Shaping a minibinder against a DjlA N-terminal domain-containing protein

The surface our binder covers is mostly helical: a stretch of leucines and alanines, bordered by acidic side chains, with a short strand on one side and a loop on the other. It belongs to a co-chaperone DjlA N-terminal domain-containing protein from the FCB group of bacteria.

Here is the target sequence, which may be just one domain of that protein: MNRDEGTRKQASPVELAALLADAVCVPGIGEKEAVGQLAAALQVQEEAISEELLYLRAFAIDFAVLMSLGDSPEKDQILSRYYEHWERIDGEAEGTLAILEQRLRDYAAIVGDVEPGHGGLARQLGIALAARCGVDAGPEAGELMIFGARLFAALFDEVSGLLTEVEIVLLEEQ

And here is the 70-residue starting binder: MSERQREFLALALRMHVALGLLQSDPDLDDPDERREFREYLREAFKNFLRRNYGVDDEDEQDELFDEFYP

Predicted complex (target, then binder):
Amino acid sequence: MNRDEGTRKQASPVELAALLADAVCVPGIGEKEAVGQLAAALQVQEEAISEELLYLRAFAIDFAVLMSLGDSPEKDQILSRYYEHWERIDGEAEGTLAILEQRLRDYAAIVGDVEPGHGGLARQLGIALAARCGVDAGPEAGELMIFGARLFAALFDEVSGLLTEVEIVLLEEQ
Amino acid sequence: MSERQREFLALALRMHVALGLLQSDPDLDDPDERREFREYLREAFKNFLRRNYGVDDEDEQDELFDEFYP
Repeated sequence: MNRDEGTRKQASPVELAALLADAVCVPGIGEKEAVGQLAAALQVQEEAISEELLYLRAFAIDFAVLMSLGDSPEKDQILSRYYEHWERIDGEAEGTLAILEQRLRDYAAIVGDVEPGHGGLARQLGIALAARCGVDAGPEAGELMIFGARLFAALFDEVSGLLTEVEIVLLEEQ
Repeated sequence: MSERQREFLALALRMHVALGLLQSDPDLDDPDERREFREYLREAFKNFLRRNYGVDDEDEQDELFDEFYP
């Protein structure tokens, strides 16, 4: 395995948490346009969709870190610093952290209910995203579900890949 | 900036690229879409450098971006 051959890509939990927070907070170039089109088609506010996508990205990252690192000091240090960035977000929109905590619980419950070894986790999370956006039935509801499912799956894969490419250098307690 | 930090910045830019492609699906054979995508990445990376590495000089930011995304 390349990551074990001399530890060529070292990273601290501070550096990793900063990068992961960007993945949550900085929407991609096409997200604004895609959200605008979905919002118009579904007759919902763009901000409602963008806010729920923010929480889904946050969960995808949290879950990917947990699945990659397990119950470990590395996971603890990364996620502790990662959630410090969320305090900055909460300062910009009061109450966001409380909503995030509720969404993390909601998405985690879905993970616990999905049968292992079969597809559908990303699909179930996409369905939950659409429900949180208040989306009624219609063809455009399916597009939002698929958008969420793809976002979750791909972000999970990118974070998992990142964590296989680095040697995590734990912070000293002193 | 240390060699280790530069290696991490290259990895960080790769993640920004992957996220950008995920969320936008640009036609990178189209010069206008390629330029727009590059400028999006430039701004995201410059903000990351400023916020997390204290690189405040815009010329230095642009030089680093051009090095990692030629």

Every structure and outcome we discuss is computed rather than measured, with each effect judged by comparing predicted interfaces. Mutations are always in the binder, and each round is built on the running best and compared with it.

Round one combines p.Phe8Asp, p.Phe48Arg and p.Asp56Glu. Phe8 rests against target Ala11, Glu15, Leu16 and Leu19, Phe48 against target Ala18, Leu19 and Asp22, and Asp56 has no regular partner. The variant is predicted to bind far worse, and we keep the starting design. No reliable complex emerges. Putting charges on a greasy patch is the likely trouble, though we cannot divide the blame.

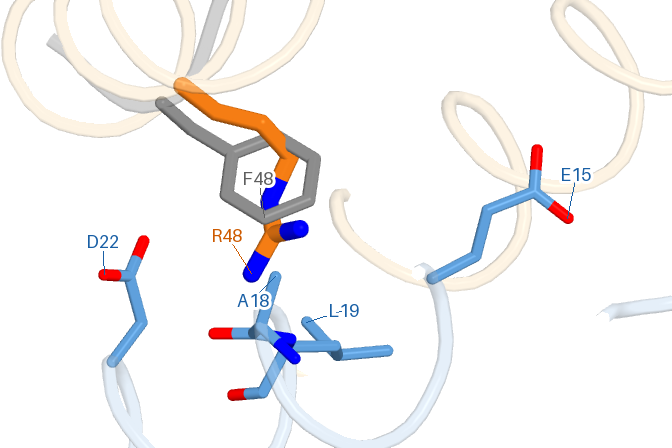
The p.Phe48Arg variant is laid onto the earlier pose near target Glu15, Ala18, Leu19 and Asp22, with the old side chain gray, the new one orange and target residues blue. In every panel, a dashed line is a polar contact in that particular model; the discussion ignores those that don't recur across predictions.

Round two makes p.Ala44Ile in the second helix, where the alanine has no lasting contact with the target. The modelled interaction gets stronger, and this becomes the running best. Isoleucine reaches target Val26, probably filling space that a methyl group leaves empty. Other contacts shift too: binder Leu19 and Leu22 now lean on target Glu158, while binder Leu19 leaves target Ala23.

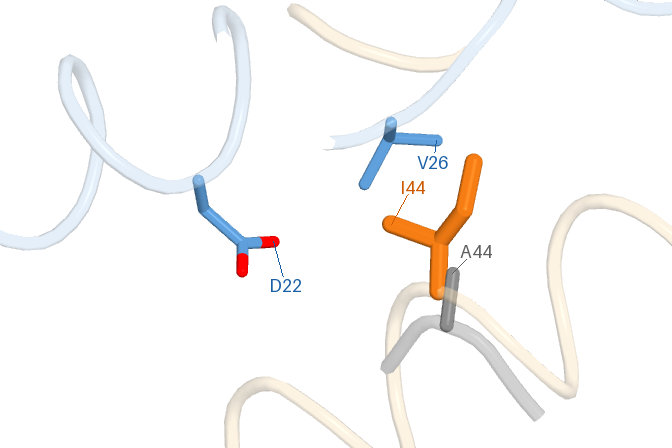
The p.Ala44Ile site is shown with target Asp22 and Val26.

Round three tries p.Arg4Pro, replacing a first-helix arginine that forms a salt bridge with target Glu15. The calculation strongly disfavors it, and the binder finds no dependable placement. Proline cannot pair with the glutamate and lacks the backbone hydrogen a helix uses, so either loss could be responsible.

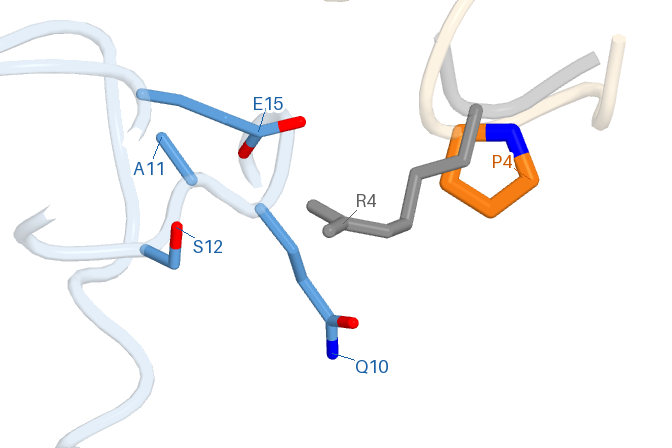
Here is p.Arg4Pro beside target Gln10, Ala11, Ser12 and Glu15.

In round four, p.Phe48Val replaces the ring lying over target Ala18, Leu19 and Asp22. This design is predicted to bind far worse, with no trustworthy docking. Valine is still hydrophobic, which suggests that greasiness is not enough: it is shorter, and its branching suits a helix less well.

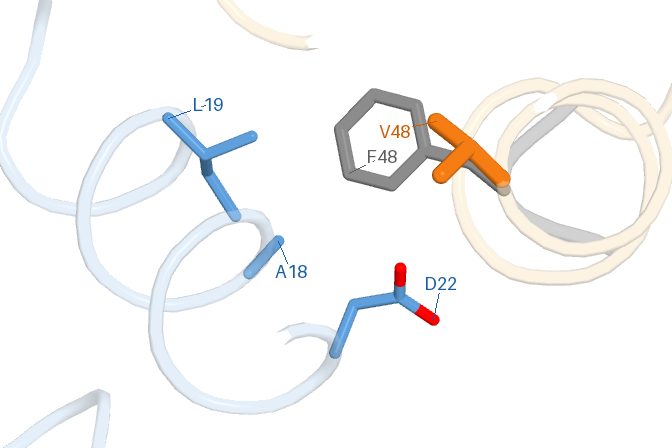
Target Ala18, Leu19 and Asp22 accompany p.Phe48Val.

Round five brings p.Leu11Phe, at a leucine that meets target Leu162. The modelled interaction gets much weaker, and the position of the binder becomes uncertain. Perhaps a rigid ring cannot fit where the two leucines nestle together.

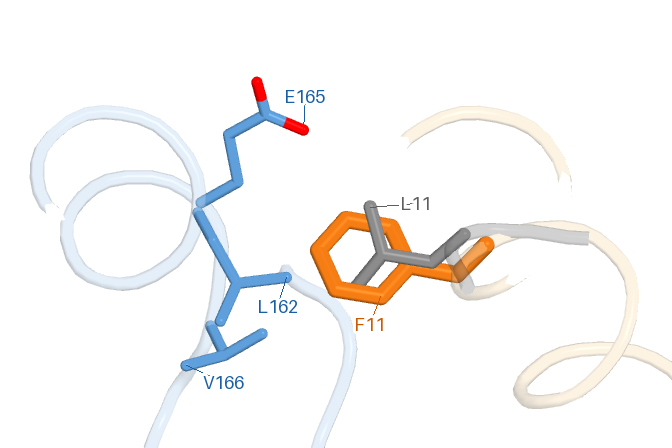
This view shows p.Leu11Phe with target Leu162, Glu165 and Val166.

Round six joins p.Phe8Asp, p.His16Leu and p.Ile44Lys. Phe8 covers target Ala11, Glu15, Leu16 and Leu19, His16 grazes target Leu19, Asp22 and Ala23, and Ile44 meets target Val26. The set is heavily disfavored by the calculation and yields no credible complex. Again hydrophobic contacts are traded for charges, a plausible cause, although no mutation is isolated.

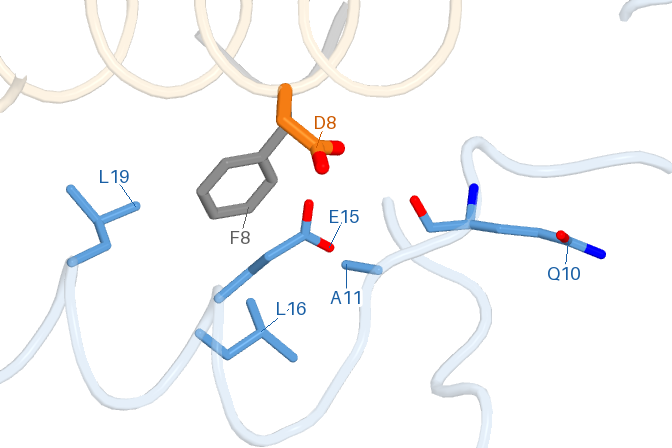
The p.Phe8Asp variant is overlaid on the earlier pose, with target Gln10, Ala11, Glu15, Leu16 and Leu19.

Round seven is p.Tyr40Glu. The tyrosine lies along the target loop at Gly28 and Ile29, hydrogen bonding to the backbone of Pro27 and Ile29. The variant is predicted to bind worse, so the tyrosine stays. Glutamate still touches target Ile29 and finds the backbone of target Gly30, while binder Leu41 and Ile44 also meet that isoleucine. These contacts apparently cannot replace the broad ring and its hydrogen bonds.

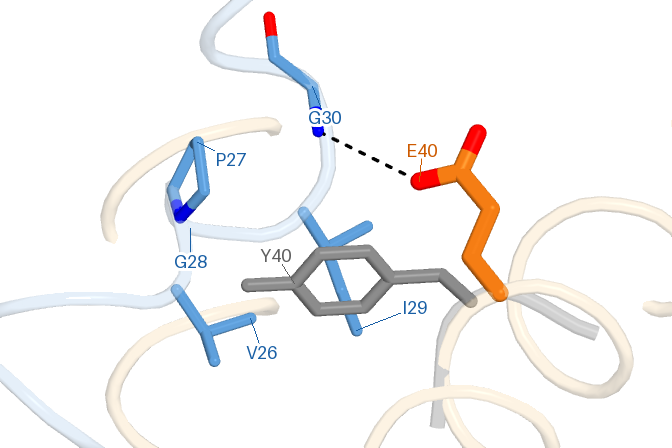
We see p.Tyr40Glu against the target loop from Val26 to Gly30.

Round eight makes p.Phe8Met on its own, at the ring contacting target Ala11, Glu15, Leu16 and Leu19. The modelled interaction gets far weaker, and no convincing arrangement is found. Methionine is hydrophobic but narrow and flexible, so this site seems to need the flat bulk of phenylalanine.

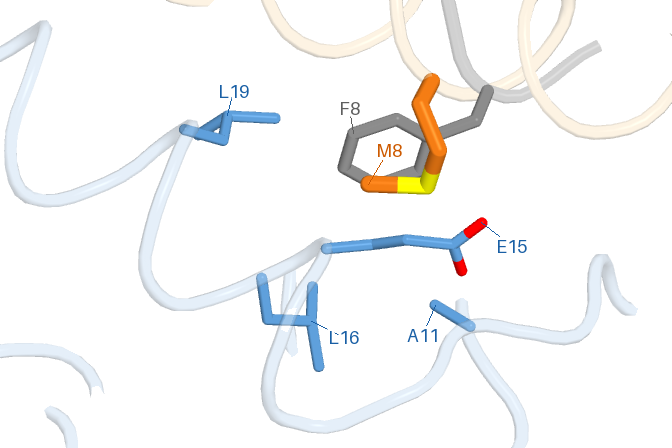
The p.Phe8Met site appears with target Ala11, Glu15, Leu16 and Leu19.

Round nine introduces p.Glu36Trp, where the glutamate only brushes target Ile29. The calculation disfavors this by a wide margin. Tryptophan makes no more of that contact, while binder Tyr40 loses its hydrogen bond to the backbone of target Ile29, binder Leu22 leaves target Glu158, and binder Phe48 leaves target Asp22. The bulk may disturb how the binder sits, but the contacts do not fully explain so large a drop.

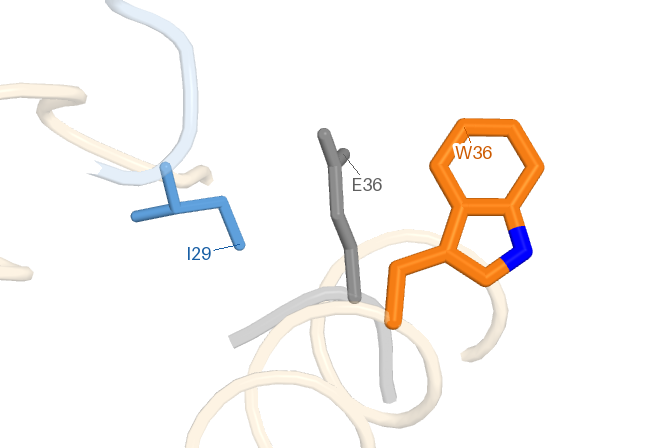
Target Ile29 is drawn next to p.Glu36Trp.

Round ten combines p.Glu7Asp, p.Ala18Asn and p.Leu22Phe. Glu7 skims target Lys9, binder Ala18 touches target Glu158, and Leu22 touches target Ala154 and Glu158. The trio is predicted to bind better and becomes the running best. Asp7 forms a salt bridge with target Lys9, Asn18 hydrogen bonds to target Glu158, and Phe22 lies against target Arg150 and Ala154. Each is a sensible pairing, including a ring beside an arginine, but the credit belongs to the group.

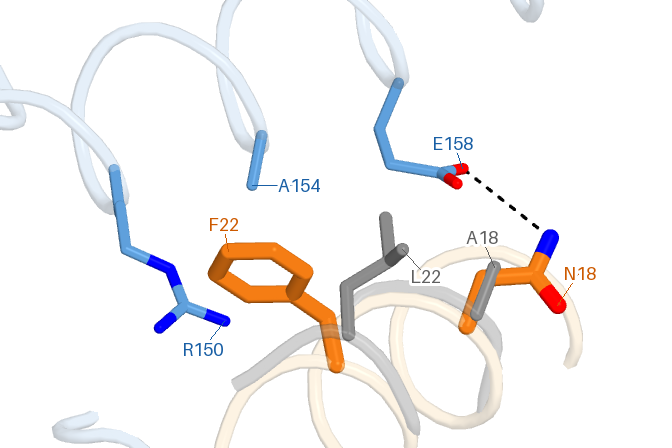
Both p.Leu22Phe and p.Ala18Asn are shown with target Arg150, Ala154 and Glu158.

In round eleven, p.Tyr53Phe removes the hydroxyl that hydrogen bonds to target Glu15. The modelled interaction is about the same, and the running best keeps its tyrosine. Phenylalanine makes only glancing contact with the glutamate, so the hydrogen bond seems to add little, perhaps because water competes for it.

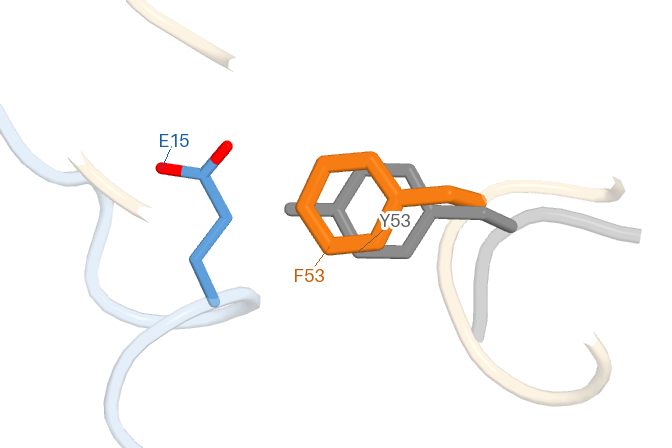
Here p.Tyr53Phe is drawn with target Glu15.

Round twelve makes p.Leu21Arg at the end of the first helix, where leucine has no consistent target partner. The calculation favors it, and we carry it forward. Arginine has no such partner either, so the contacts do not explain the gain. A positive charge might suit this acidic target from a distance, but that is conjecture.

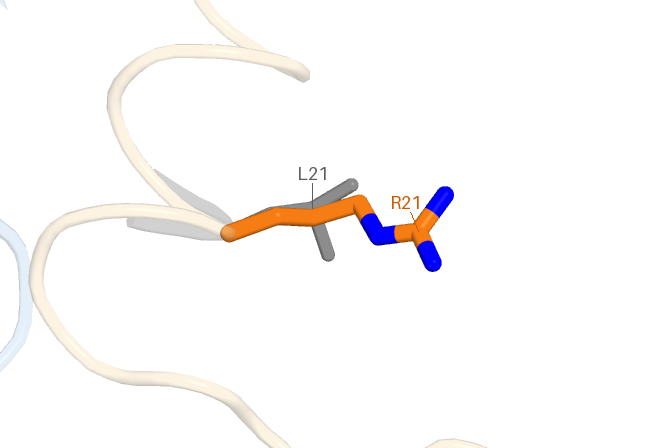
The p.Leu21Arg site is shown, with no target residue near enough to draw.

Round thirteen tests p.Phe48Lys, at a ring now touching target Leu19 and Asp22. The variant is predicted to bind far worse, and no reliable binding mode appears. Lysine could in principle pair with the aspartate, but like valine it presumably fails to cover the leucine as the ring does.

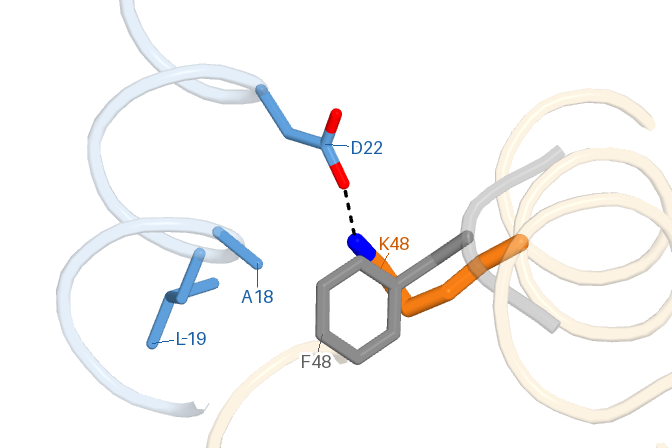
This close-up places p.Phe48Lys by target Ala18, Leu19 and Asp22.

Round fourteen is p.Asp7Trp, replacing the aspartate that forms a salt bridge with target Lys9. The modelled interaction gets weaker, so aspartate remains. Tryptophan touches target Lys9 and Val166, and binder Arg4 gains a hydrogen bond to the backbone of target Gln10. Even so, the charge pair seems worth more here than the added surface.

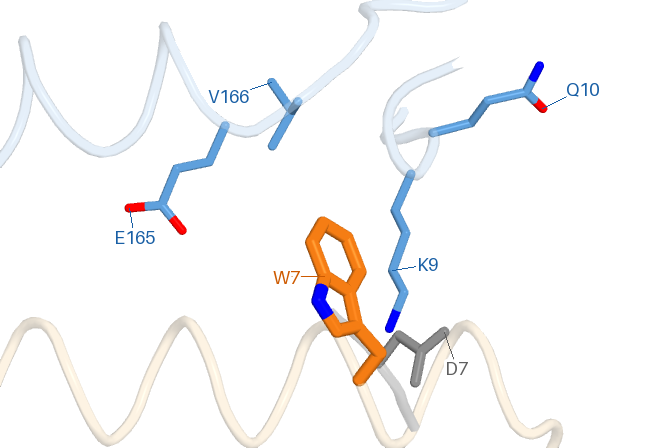
We see p.Asp7Trp with target Lys9, Gln10, Glu165 and Val166.

Round fifteen makes p.Asp25Gly in the binder loop after the first helix, where the aspartate has no sustained target contact. This is predicted to bind better and becomes the running best. Glycine adds no contact itself, but binder Arg4 settles against target Gln10, and binder His16 shifts from target Ala23 to Leu19 and Asp22, while binder Phe48 leaves that aspartate. A freer loop or one less negative charge could be helping indirectly.

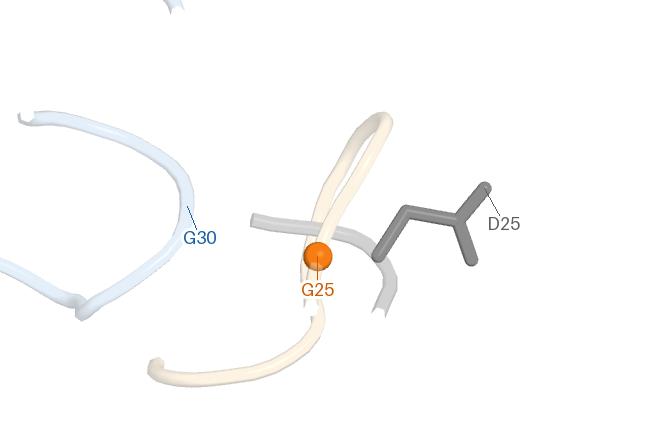
For p.Asp25Gly, the old binder is laid onto the new pose, with target Gly30 drawn.

Round sixteen combines p.Ser24Ala, p.Phe48Val and p.Arg51His. Ser24 grazes target Gly30, Phe48 covers target Ala18 and Leu19, and Arg51 forms a salt bridge with target Asp22 while sitting near the like charge of target Arg88. The calculation strongly disfavors the combination, and we set it aside. Ala24 reaches target Ile29, and His51 hydrogen bonds to target Asp22 and touches target His85 and Ile89, but Val48 hardly meets target Leu19 and Asp22. The valine is the leading suspect, since it was damaging alone in round four.

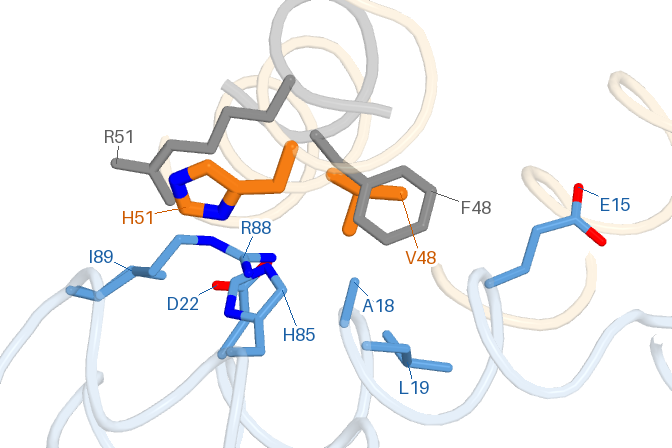
Both p.Arg51His and p.Phe48Val appear with target Glu15, Ala18, Leu19, Asp22, His85, Arg88 and Ile89.

Round seventeen joins p.Tyr40Glu, p.Leu49Ala and p.Arg51Lys. Tyr40 lies on target Val26, Gly28 and Ile29 and hydrogen bonds to the backbone of target Pro27, Leu49 has no regular target contact, and Arg51 pairs with target Asp22. The modelled interaction gets far weaker, and the running best stands. Glu40 retains only target Ile29, Lys51 scarcely reaches target Asp22, and Ala49 remains unengaged. Losing the tyrosine probably contributes, as in round seven, and the missing salt bridge may add to the cost.

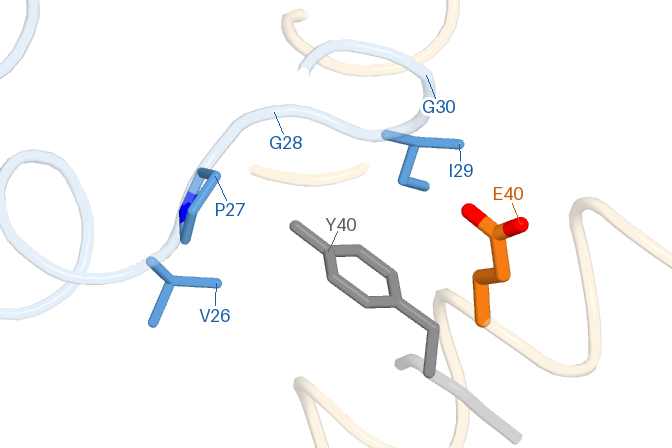
The p.Tyr40Glu site is shown with target Val26, Pro27, Gly28, Ile29 and Gly30.

The overall best is the design from round fifteen, carrying p.Glu7Asp, p.Ala18Asn, p.Leu21Arg, p.Leu22Phe, p.Asp25Gly and p.Ala44Ile. It is predicted to bind far better than the start, and its interface is modelled with confidence.

Its sequence is: MSERQRDFLALALRMHVNLGRFQSGPDLDDPDERREFREYLREIFKNFLRRNYGVDDEDEQDELFDEFYP

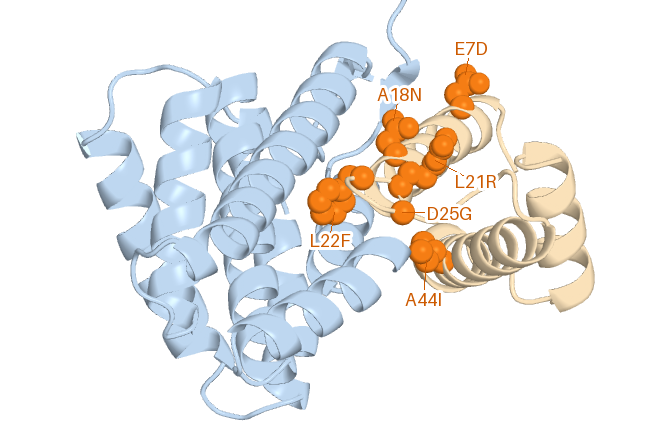
The whole final complex shows the target in pale blue and the binder in pale orange, with side chains that differ from the start as orange spheres.

So what does this target want? The predictions favor phenylalanines at binder positions 8 and 48, covering the hydrophobic patch around target Leu19, and leucine at binder position 11 against target Leu162. For the target loop from Val26 to Ile29, they favor tyrosine at binder position 40 and isoleucine at 44.

Around that core, they favor complementary charges: binder Arg4 with target Glu15, binder Asp7 with target Lys9, and probably binder Arg51 with target Asp22, though that arginine is never changed alone. Binder Asn18 and Phe22, facing target Glu158 and Arg150 respectively, are supported only as part of a group. Binder Arg21 and Gly25 are favored without direct contact, and the hydroxyl of binder Tyr53 looks dispensable.

The predictions argue against replacing the rings at binder positions 8, 40 and 48 with smaller or charged side chains, against proline at 4, and against large aromatics at 7, 11 and 36. Added bulk is favored where it appears to fill a gap, as at binder position 44.